# Mutating a nanobody against an SCP2 domain-containing protein

Target, an SCP2 domain-containing protein from Chloroflexota: MSIPFATPEWVAAFKDAINASAAYREAAKTWEGDFWFIVEPEAGQPDRERKLMYLDLWHGECREAFLAQDESERNPEFRIWAPAKNWRRVINREIDPIKALMTNQLRLKGNFAKIMRSVRAAQELVLCAASVPTQFD

Starting nanobody, numbered sequentially along the chain: QVKLQESGGGLVQPGESLTLSCAVSVRLSSDTVSGWYRQAPGKQREMVASIILGVGPHYLDSVKGRFTVSRDNTKNTVKLQMNSLKPEDTAIYYCNAYTVNFADSGEYWGQGTQVTVSS

Here is the predicted structure of the unmutated complex.
Amino acid sequence: MSIPFATPEWVAAFKDAINASAAYREAAKTWEGDFWFIVEPEAGQPDRERKLMYLDLWHGECREAFLAQDESERNPEFRIWAPAKNWRRVINREIDPIKALMTNQLRLKGNFAKIMRSVRAAQELVLCAASVPTQFD
Amino acid sequence: QVKLQESGGGLVQPGESLTLSCAVSVRLSSDTVSGWYRQAPGKQREMVASIILGVGPHYLDSVKGRFTVSRDNTKNTVKLQMNSLKPEDTAIYYCNAYTVNFADSGEYWGQGTQVTVSS
């Protein structure tokens, strides 16, 4: 049974997958930082609502995760945004998350050098997302 | 066996320049992120510069405009030009390469080369 991407149910399943992953816990054991993961509407549909996924990642765990209504609900250290098709490619493991950041397939506001201290954690986080049975439109 | 060998470190005065070079024993591909990290005593290792084929490089904010990373795929080398060096740049500098392909994920490090900028 697949879960529609970037819904409250999907974010909850992603949080559970992160907290169940021993590989993520080890790779991210020193990580401290929270994120907006933002799904933007496709270029031909600019009026569609974007999806704001908040994740608080701390020492190999996800302490909080939810789909927000607007950006004022949290002020995270990092903001990563892209159209749904780019997120699909990353989650389906068609492009590595670090390569996606370096080639602007995922856009970033935040300290890139800090993310580069945790390359393996970024890769393991994507594997957690990939483990969620996901419906992409 | 992949080998990364740094050279070019040393002791310099503030404001001087150094060029670090890294010889890589495996072909640098479009799936290879390579570059330079540094670690000062008592601090975490931090990315200084990273480069992947086909796009511009990324830099640590404090070195932007002073340091330039480049790669020479014919010589299979990665270089770091360090200009306007400051005492704060004193660290061991490591050459690094990552394979950014989930099917063949690999991380390789050189032994490091000391850069000391006198205070």

All structures and outcomes here are computed predictions, not laboratory measurements.

## Design 1: Ile51→Asn/Val55→Asp/Phe102→Leu

Is this variant worth synthesizing for tighter binding than the reference (the best design so far, initially the starting nanobody)?

Result: No, predicted binding is far worse, with no reliable pose. In the reference, CDR2's Ile51 grazes target Met102, Val55 rests on target Thr103, and CDR3's Phe102 covers target Arg93, Asp96 and Pro97. Making two side chains polar and shrinking the third may sacrifice hydrophobic contact.

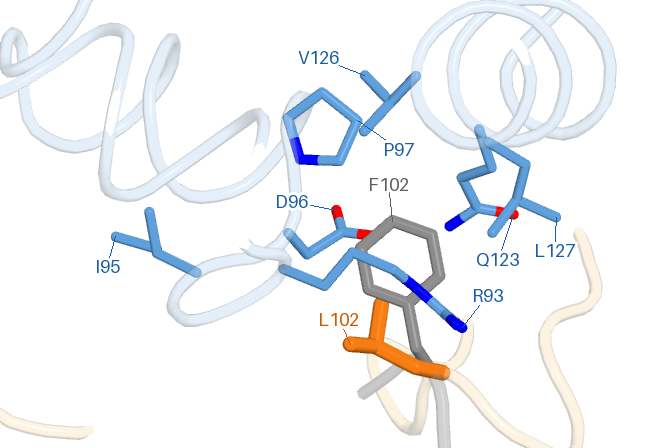
Phe102→Leu near target Arg93, Asp96 and Pro97, with the old side chain gray, the new one orange and target residues blue. Throughout, dashed lines are the polar contacts of just the one model drawn; the discussion ignores those that don't recur across predictions.

## Design 2: Ile52→Leu/Val55→Arg/Phe102→Trp

By your best estimate, do these mutations strengthen, weaken or preserve binding?

Result: They strengthen it, by this estimate, and become the reference. Trp102 keeps phenylalanine's contacts and also reaches target Gln123, Val126 and Leu127. In CDR2, Leu52 keeps target Met102 but loses Lys99, while Arg55 still meets Thr103. The larger ring plausibly drives the gain, though it is not tested alone.

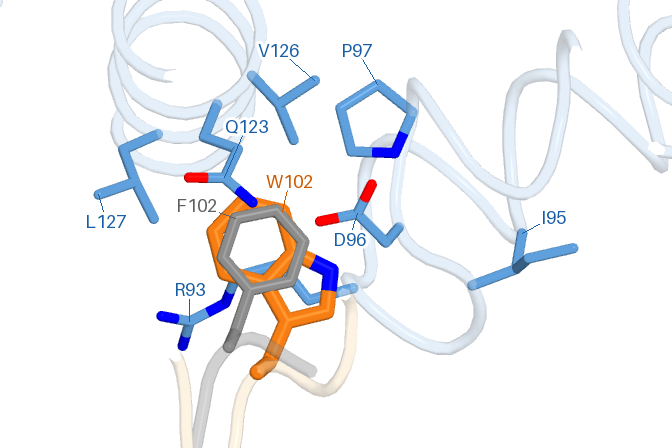
Phe102→Trp among target Arg93, Pro97, Gln123, Val126 and Leu127.

## Design 3: Val33→Leu/Ser50→Asp/Ile51→Phe

Do these mutations strengthen or weaken the complex?

Result: They are predicted to weaken it greatly, and no dependable pose emerges. CDR1's Val33 ordinarily lies against target Met102, which Ser50 and Ile51 brush; Ser50 also skims target Met116. Added bulk and a charge may both be unwelcome beside these methionines.

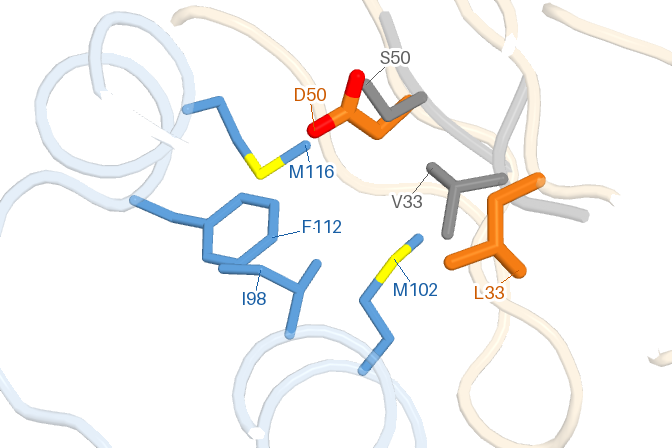
Val33→Leu/Ser50→Asp, laid onto the earlier pose near target Met102 and Met116.

## Design 4: Tyr98→Leu/Asn101→Ser

Claim: this variant and the reference are predicted to bind about equally. True or false?

Result: True, about equally in the prediction, so the reference stays. In CDR3, Tyr98 contacts target Ile98, Met116 and Val119, while leucine keeps only Val119. Ser101 grazes target Asp96, where asparagine had no steady partner. The aromatic ring appears dispensable here.

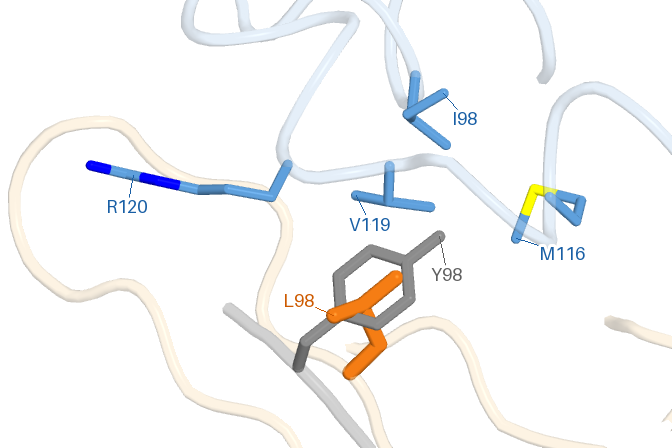
Tyr98→Leu beside target Ile98, Met116 and Val119.

## Design 5: Ser50→Tyr/Arg55→His/Val100→Leu

Would swapping the reference for this variant improve our hit?

Result: No, it is a large predicted setback, without a trustworthy pose. In the reference, Ser50 skims the target methionines, Arg55 meets target Thr103, and CDR3's Val100 contacts target Asp96, Ile98 and Lys99. Tyrosine may crowd position 50, but the three effects cannot be separated.

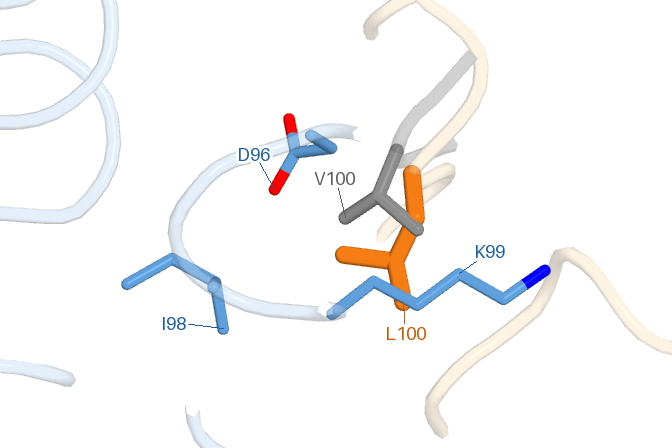
Val100→Leu near target Asp96, Ile98 and Lys99.

## Design 6: His58→Tyr/Val100→Leu

Is this variant worth making if the goal is tighter binding?

Result: Yes, predicted binding improves, and it becomes the reference. CDR2's Tyr58 retains histidine's packing against target Met102 and Phe112 and adds a hydrogen bond to the Met102 backbone, a plausible source of the gain. Leu100 keeps valine's partners, so it is unlikely to explain Design 5 by itself.

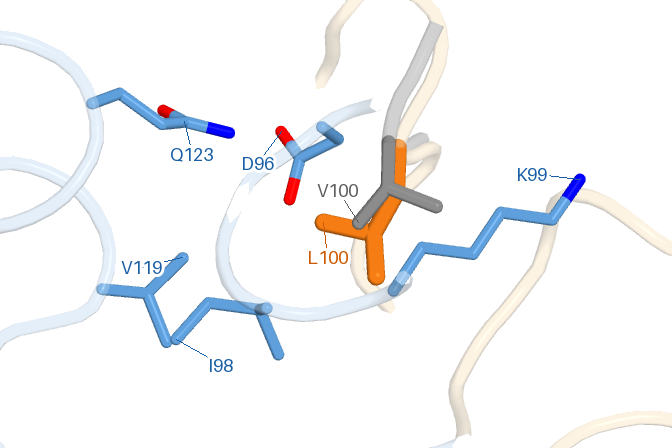
Val100→Leu beside target Asp96, Ile98, Lys99, Val119 and Gln123.

## Design 7: Asp31→Leu/Val33→Ile/Tyr98→Asn

Would you estimate that these mutations strengthen, weaken or preserve binding?

Result: They weaken it greatly, by this estimate. Uncharged Leu31 forfeits CDR1's salt bridge to target Lys99. Ile33 leaves target Met102, and Asn98 trades packing on target Met116 and Val119 for glancing contacts. The pose shifts, breaking framework hydrogen bonds from Tyr37 and Gln44 to target Met116 and Arg117.

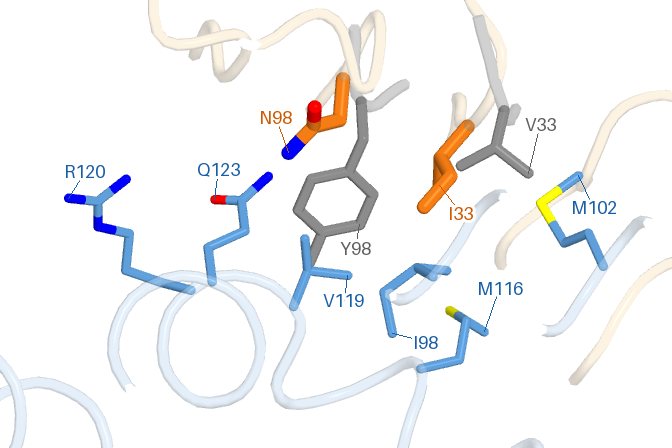
Tyr98→Asn/Val33→Ile near target Met102, Met116, Val119 and Gln123.

## Design 8: Tyr98→Arg/Gly106→Asn

Does this pair strengthen or weaken the complex?

Result: It weakens it in the model. Arg98 keeps target Val119 but loses Met116, as does framework Tyr37, although Tyr58 gains a hydrogen bond to the target's Leu101 backbone. CDR3 position 106 has no steady contact before or after. A positive charge near target Arg120 may be unfavorable, or the loop may need glycine's flexibility.

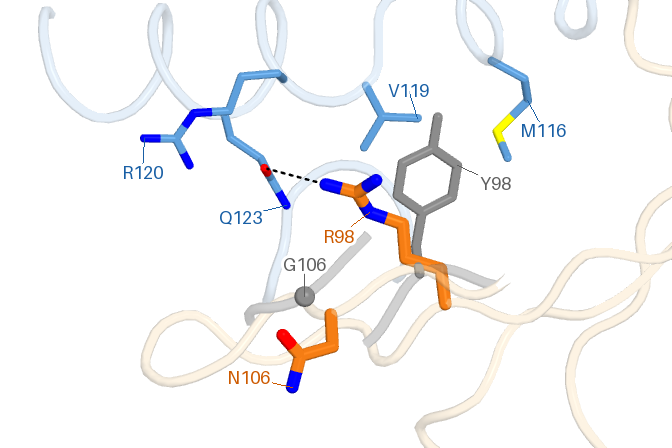
Tyr98→Arg/Gly106→Asn near target Met116, Val119 and Arg120.

## Design 9: Asp31→Asn/Leu52→Tyr

Claim: predicted binding is about the same for this variant and the reference. True or false?

Result: False; predicted binding is far worse, and the pose is uncertain. Asparagine resembles Asp31 in shape but lacks the charge that pairs with target Lys99. Tyrosine may also be too bulky where Leu52 meets target Met102.

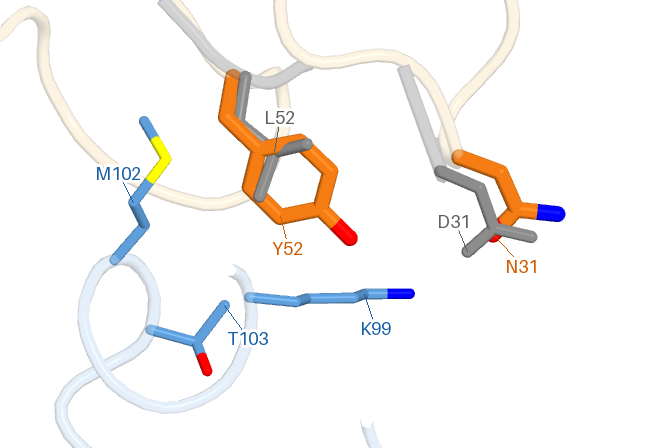
Leu52→Tyr/Asp31→Asn, laid onto the earlier pose near target Lys99, Met102 and Thr103.

## Design 10: Ser50→Leu/Tyr58→Phe/Gly106→Tyr

Would replacing the reference with this variant improve our hit?

Result: No, it is a predicted setback. Phe58 still packs against target Met102 and Phe112 but has no hydroxyl for the backbone hydrogen bond, which may account for some of the loss. Leu50 presses on target Met116, which serine only brushed, while framework Tyr37 loses that packing. Tyr106 finds no steady partner.

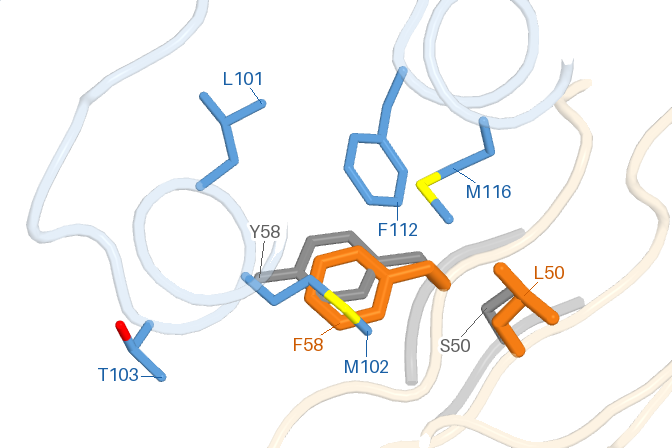
Tyr58→Phe/Ser50→Leu beside target Met102, Phe112 and Met116.

## Design 11: Ser30→Asp/Ser50→Asn/Leu52→Arg

Is this variant worth synthesizing in pursuit of tighter binding?

Result: No, it is expected to bind far worse. The nanobody docks differently: Asn50 and Arg52 leave target Met102 for a hydrogen bond to the target's Ser72 backbone and a salt bridge to its Asp70, respectively. CDR1's Asp30 loses serine's light touch on target Lys99. New polar bonds in another pose need not signal progress.

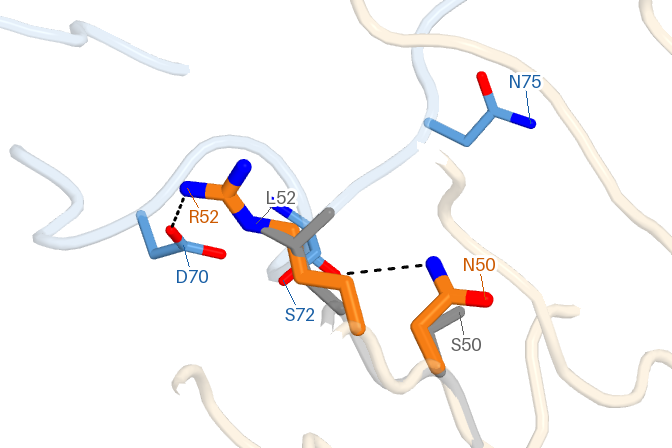
Leu52→Arg/Ser50→Asn near target Asp70, Ser72 and Asn75, with the old binder laid onto the new pose.

## Design 12: Ser30→Leu/Tyr58→Trp

What is your estimate: does this pair strengthen, weaken or preserve binding?

Result: It weakens it sharply, by this estimate, leaving no credible pose. Tryptophan may not fit against target Met102 and Phe112, and it lacks Tyr58's hydroxyl. Leucine in place of Ser30, at the edge of target Lys99, could also contribute.

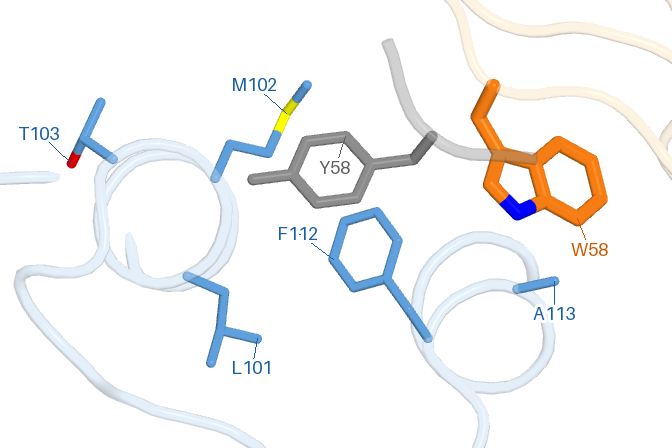
Tyr58→Trp near target Leu101, Met102 and Phe112.

## Design 13: Asp31→Tyr/Arg55→Gln/Trp102→Ile

Is the complex strengthened or weakened by these mutations?

Result: It is greatly weakened in the prediction, with no settled pose. Tyr31 cannot form the salt bridge to target Lys99, and Gln55 replaces the arginine on target Thr103. Isoleucine is probably too small to span Trp102's patch, from target Arg93 to Leu127.

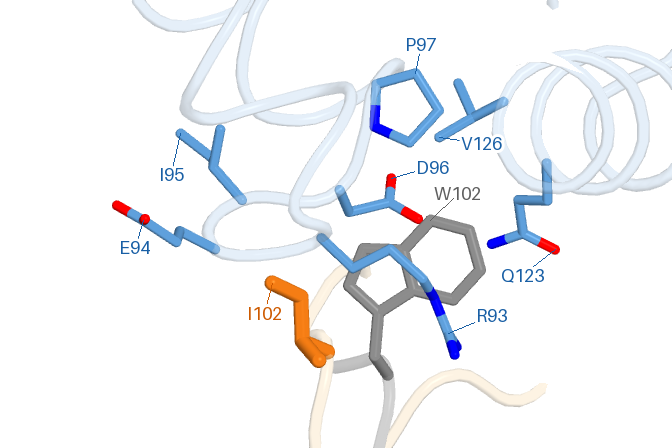
Trp102→Ile near target Arg93, Pro97, Gln123 and Val126.

## Design 14: Arg55→Lys/Gly106→Tyr

Claim: this variant roughly matches the reference in predicted binding. True or false?

Result: False; it is predicted to bind far worse. Lys55 preserves both the charge and the contact with target Thr103, Tyr106 has no steady partner, and framework Tyr37 loses its packing on target Met116. These small changes do not explain so large a drop.

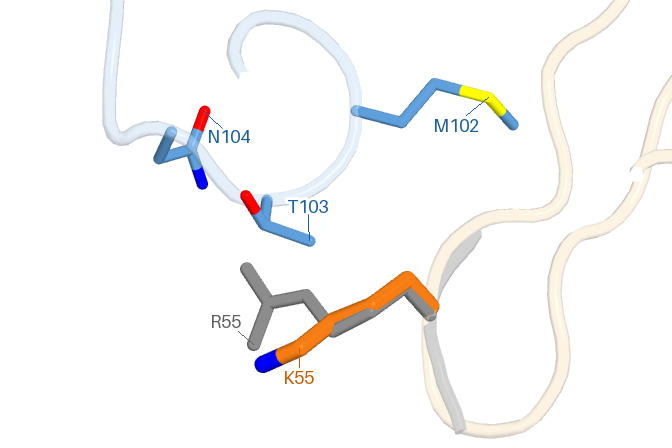
Arg55→Lys beside target Met102, Thr103 and Asn104.

## Design 15: Ser50→Ile/Tyr58→Thr/Gly106→Asp

Would our hit improve if this variant replaced the reference?

Result: No, the model indicates a large setback. Short Thr58 keeps target Phe112 but loses both the packing and the hydrogen bond with Met102. Ile50 reaches target Met102, Phe112 and Met116, more than serine does, yet framework Tyr37 and Met47 each lose packing. Asp106 has no steady partner. Extra contact at position 50 apparently cannot offset the other changes.

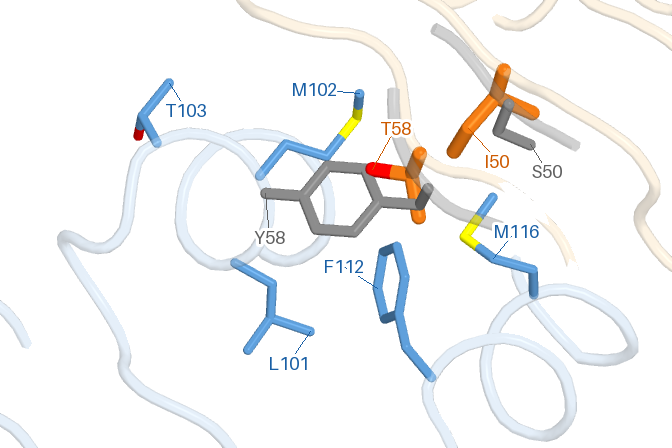
Tyr58→Thr/Ser50→Ile beside target Met102, Phe112 and Met116.

## Design 16: Tyr98→Leu/Asn101→Ser/Ser105→Asn

For tighter binding, is this variant worth synthesizing?

Result: Yes, predicted binding is far better, and it becomes the reference. Leu98 keeps target Val119 and releases Met116. Two previously idle CDR3 positions engage: Ser101 makes backbone hydrogen bonds with target Arg120 and Gln123, and Asn105's amide suits a hydrogen bond to Gln123. Trp102 and Ser30 add backbone hydrogen bonds with target Arg120 and Lys99, respectively, and Leu52 now packs against Lys99.

These gains seem to outweigh the lost framework hydrogen bonds from Tyr37 and Gln44. Comparison with Design 4 points toward Asn105, but that design also lacks Tyr58 and Leu100, so credit remains shared.

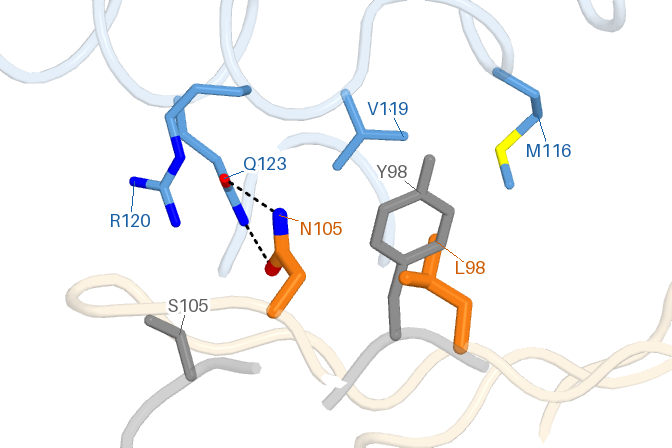
Tyr98→Leu/Ser105→Asn near target Val119, Arg120 and Gln123.

## Design 17: Ser34→Ala/Pro57→Ile

By your best estimate, is binding strengthened, weakened or preserved by this pair?

Result: It is greatly weakened, by this estimate. Neither CDR1 position 34 nor CDR2 position 57 steadily touches the target, before or after. Yet the pose shifts: Ser30 and Leu52 lose target Lys99, and Tyr58 loses target Phe112, despite new CDR2 contacts. The original residues may support loop shape, particularly the rigid proline.

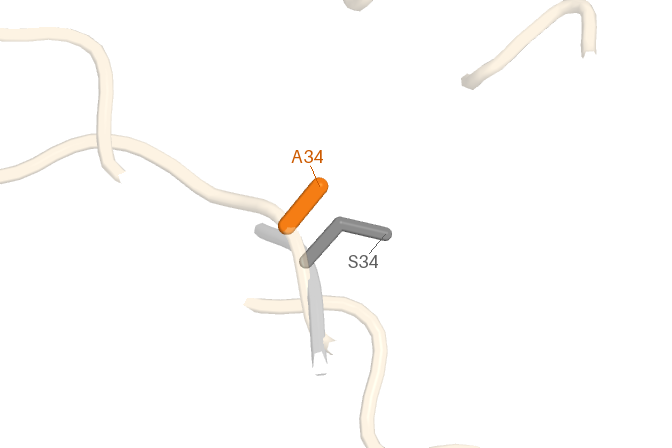
Ser34→Ala, with no target residue close enough to be drawn.

## What the predictions favor

Design 16 is the best overall, with a confident modelled interface and far better predicted binding than the start. It accumulates the mutations of Designs 2, 6 and 16.

Final sequence: QVKLQESGGGLVQPGESLTLSCAVSVRLSSDTVSGWYRQAPGKQREMVASILLGRGPYYLDSVKGRFTVSRDNTKNTVKLQMNSLKPEDTAIYYCNALTLSWADNGEYWGQGTQVTVSS

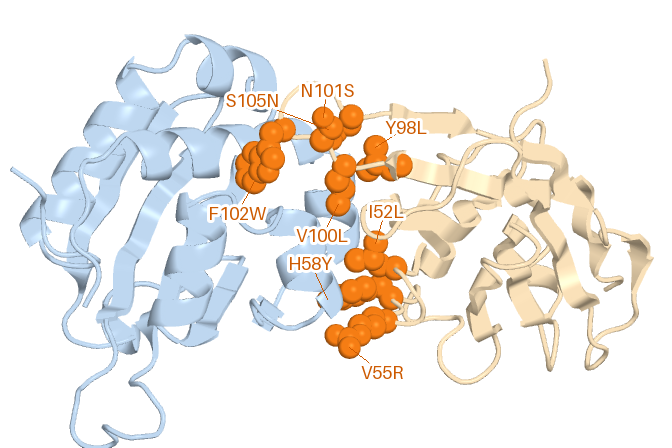
The final complex, with the target pale blue, the binder pale orange and side chains that differ from the start as orange spheres.

The predictions favor hydrophobic cover over the target's helices, from binder Val33 and Leu52 on Met102, framework Met47 on Phe112, Ala113 and Met116, Leu98 on Val119, and Leu100 on Asp96, Ile98 and Lys99. They also favor two aromatics. Binder Trp102 spans the target patch from Arg93 to Leu127. Binder Tyr58 covers target Met102 and Phe112 while hydrogen-bonding to nearby backbone, at Leu101 in the final model.

The favored polar anchors are an acidic binder residue 31 facing target Lys99, and small polar residues such as Ser101 and Asn105 facing the target's Arg120 and Gln123.

The predictions argue against removing Asp31's charge, shrinking binder residue 102, replacing Tyr58, enlarging Ser50, or putting a charged or aromatic side chain at 52. They also counsel caution with binder Ser34, Pro57 and Gly106, despite their lack of steady contacts. Every one of these mutations is tested alongside others, so each warning is an inference.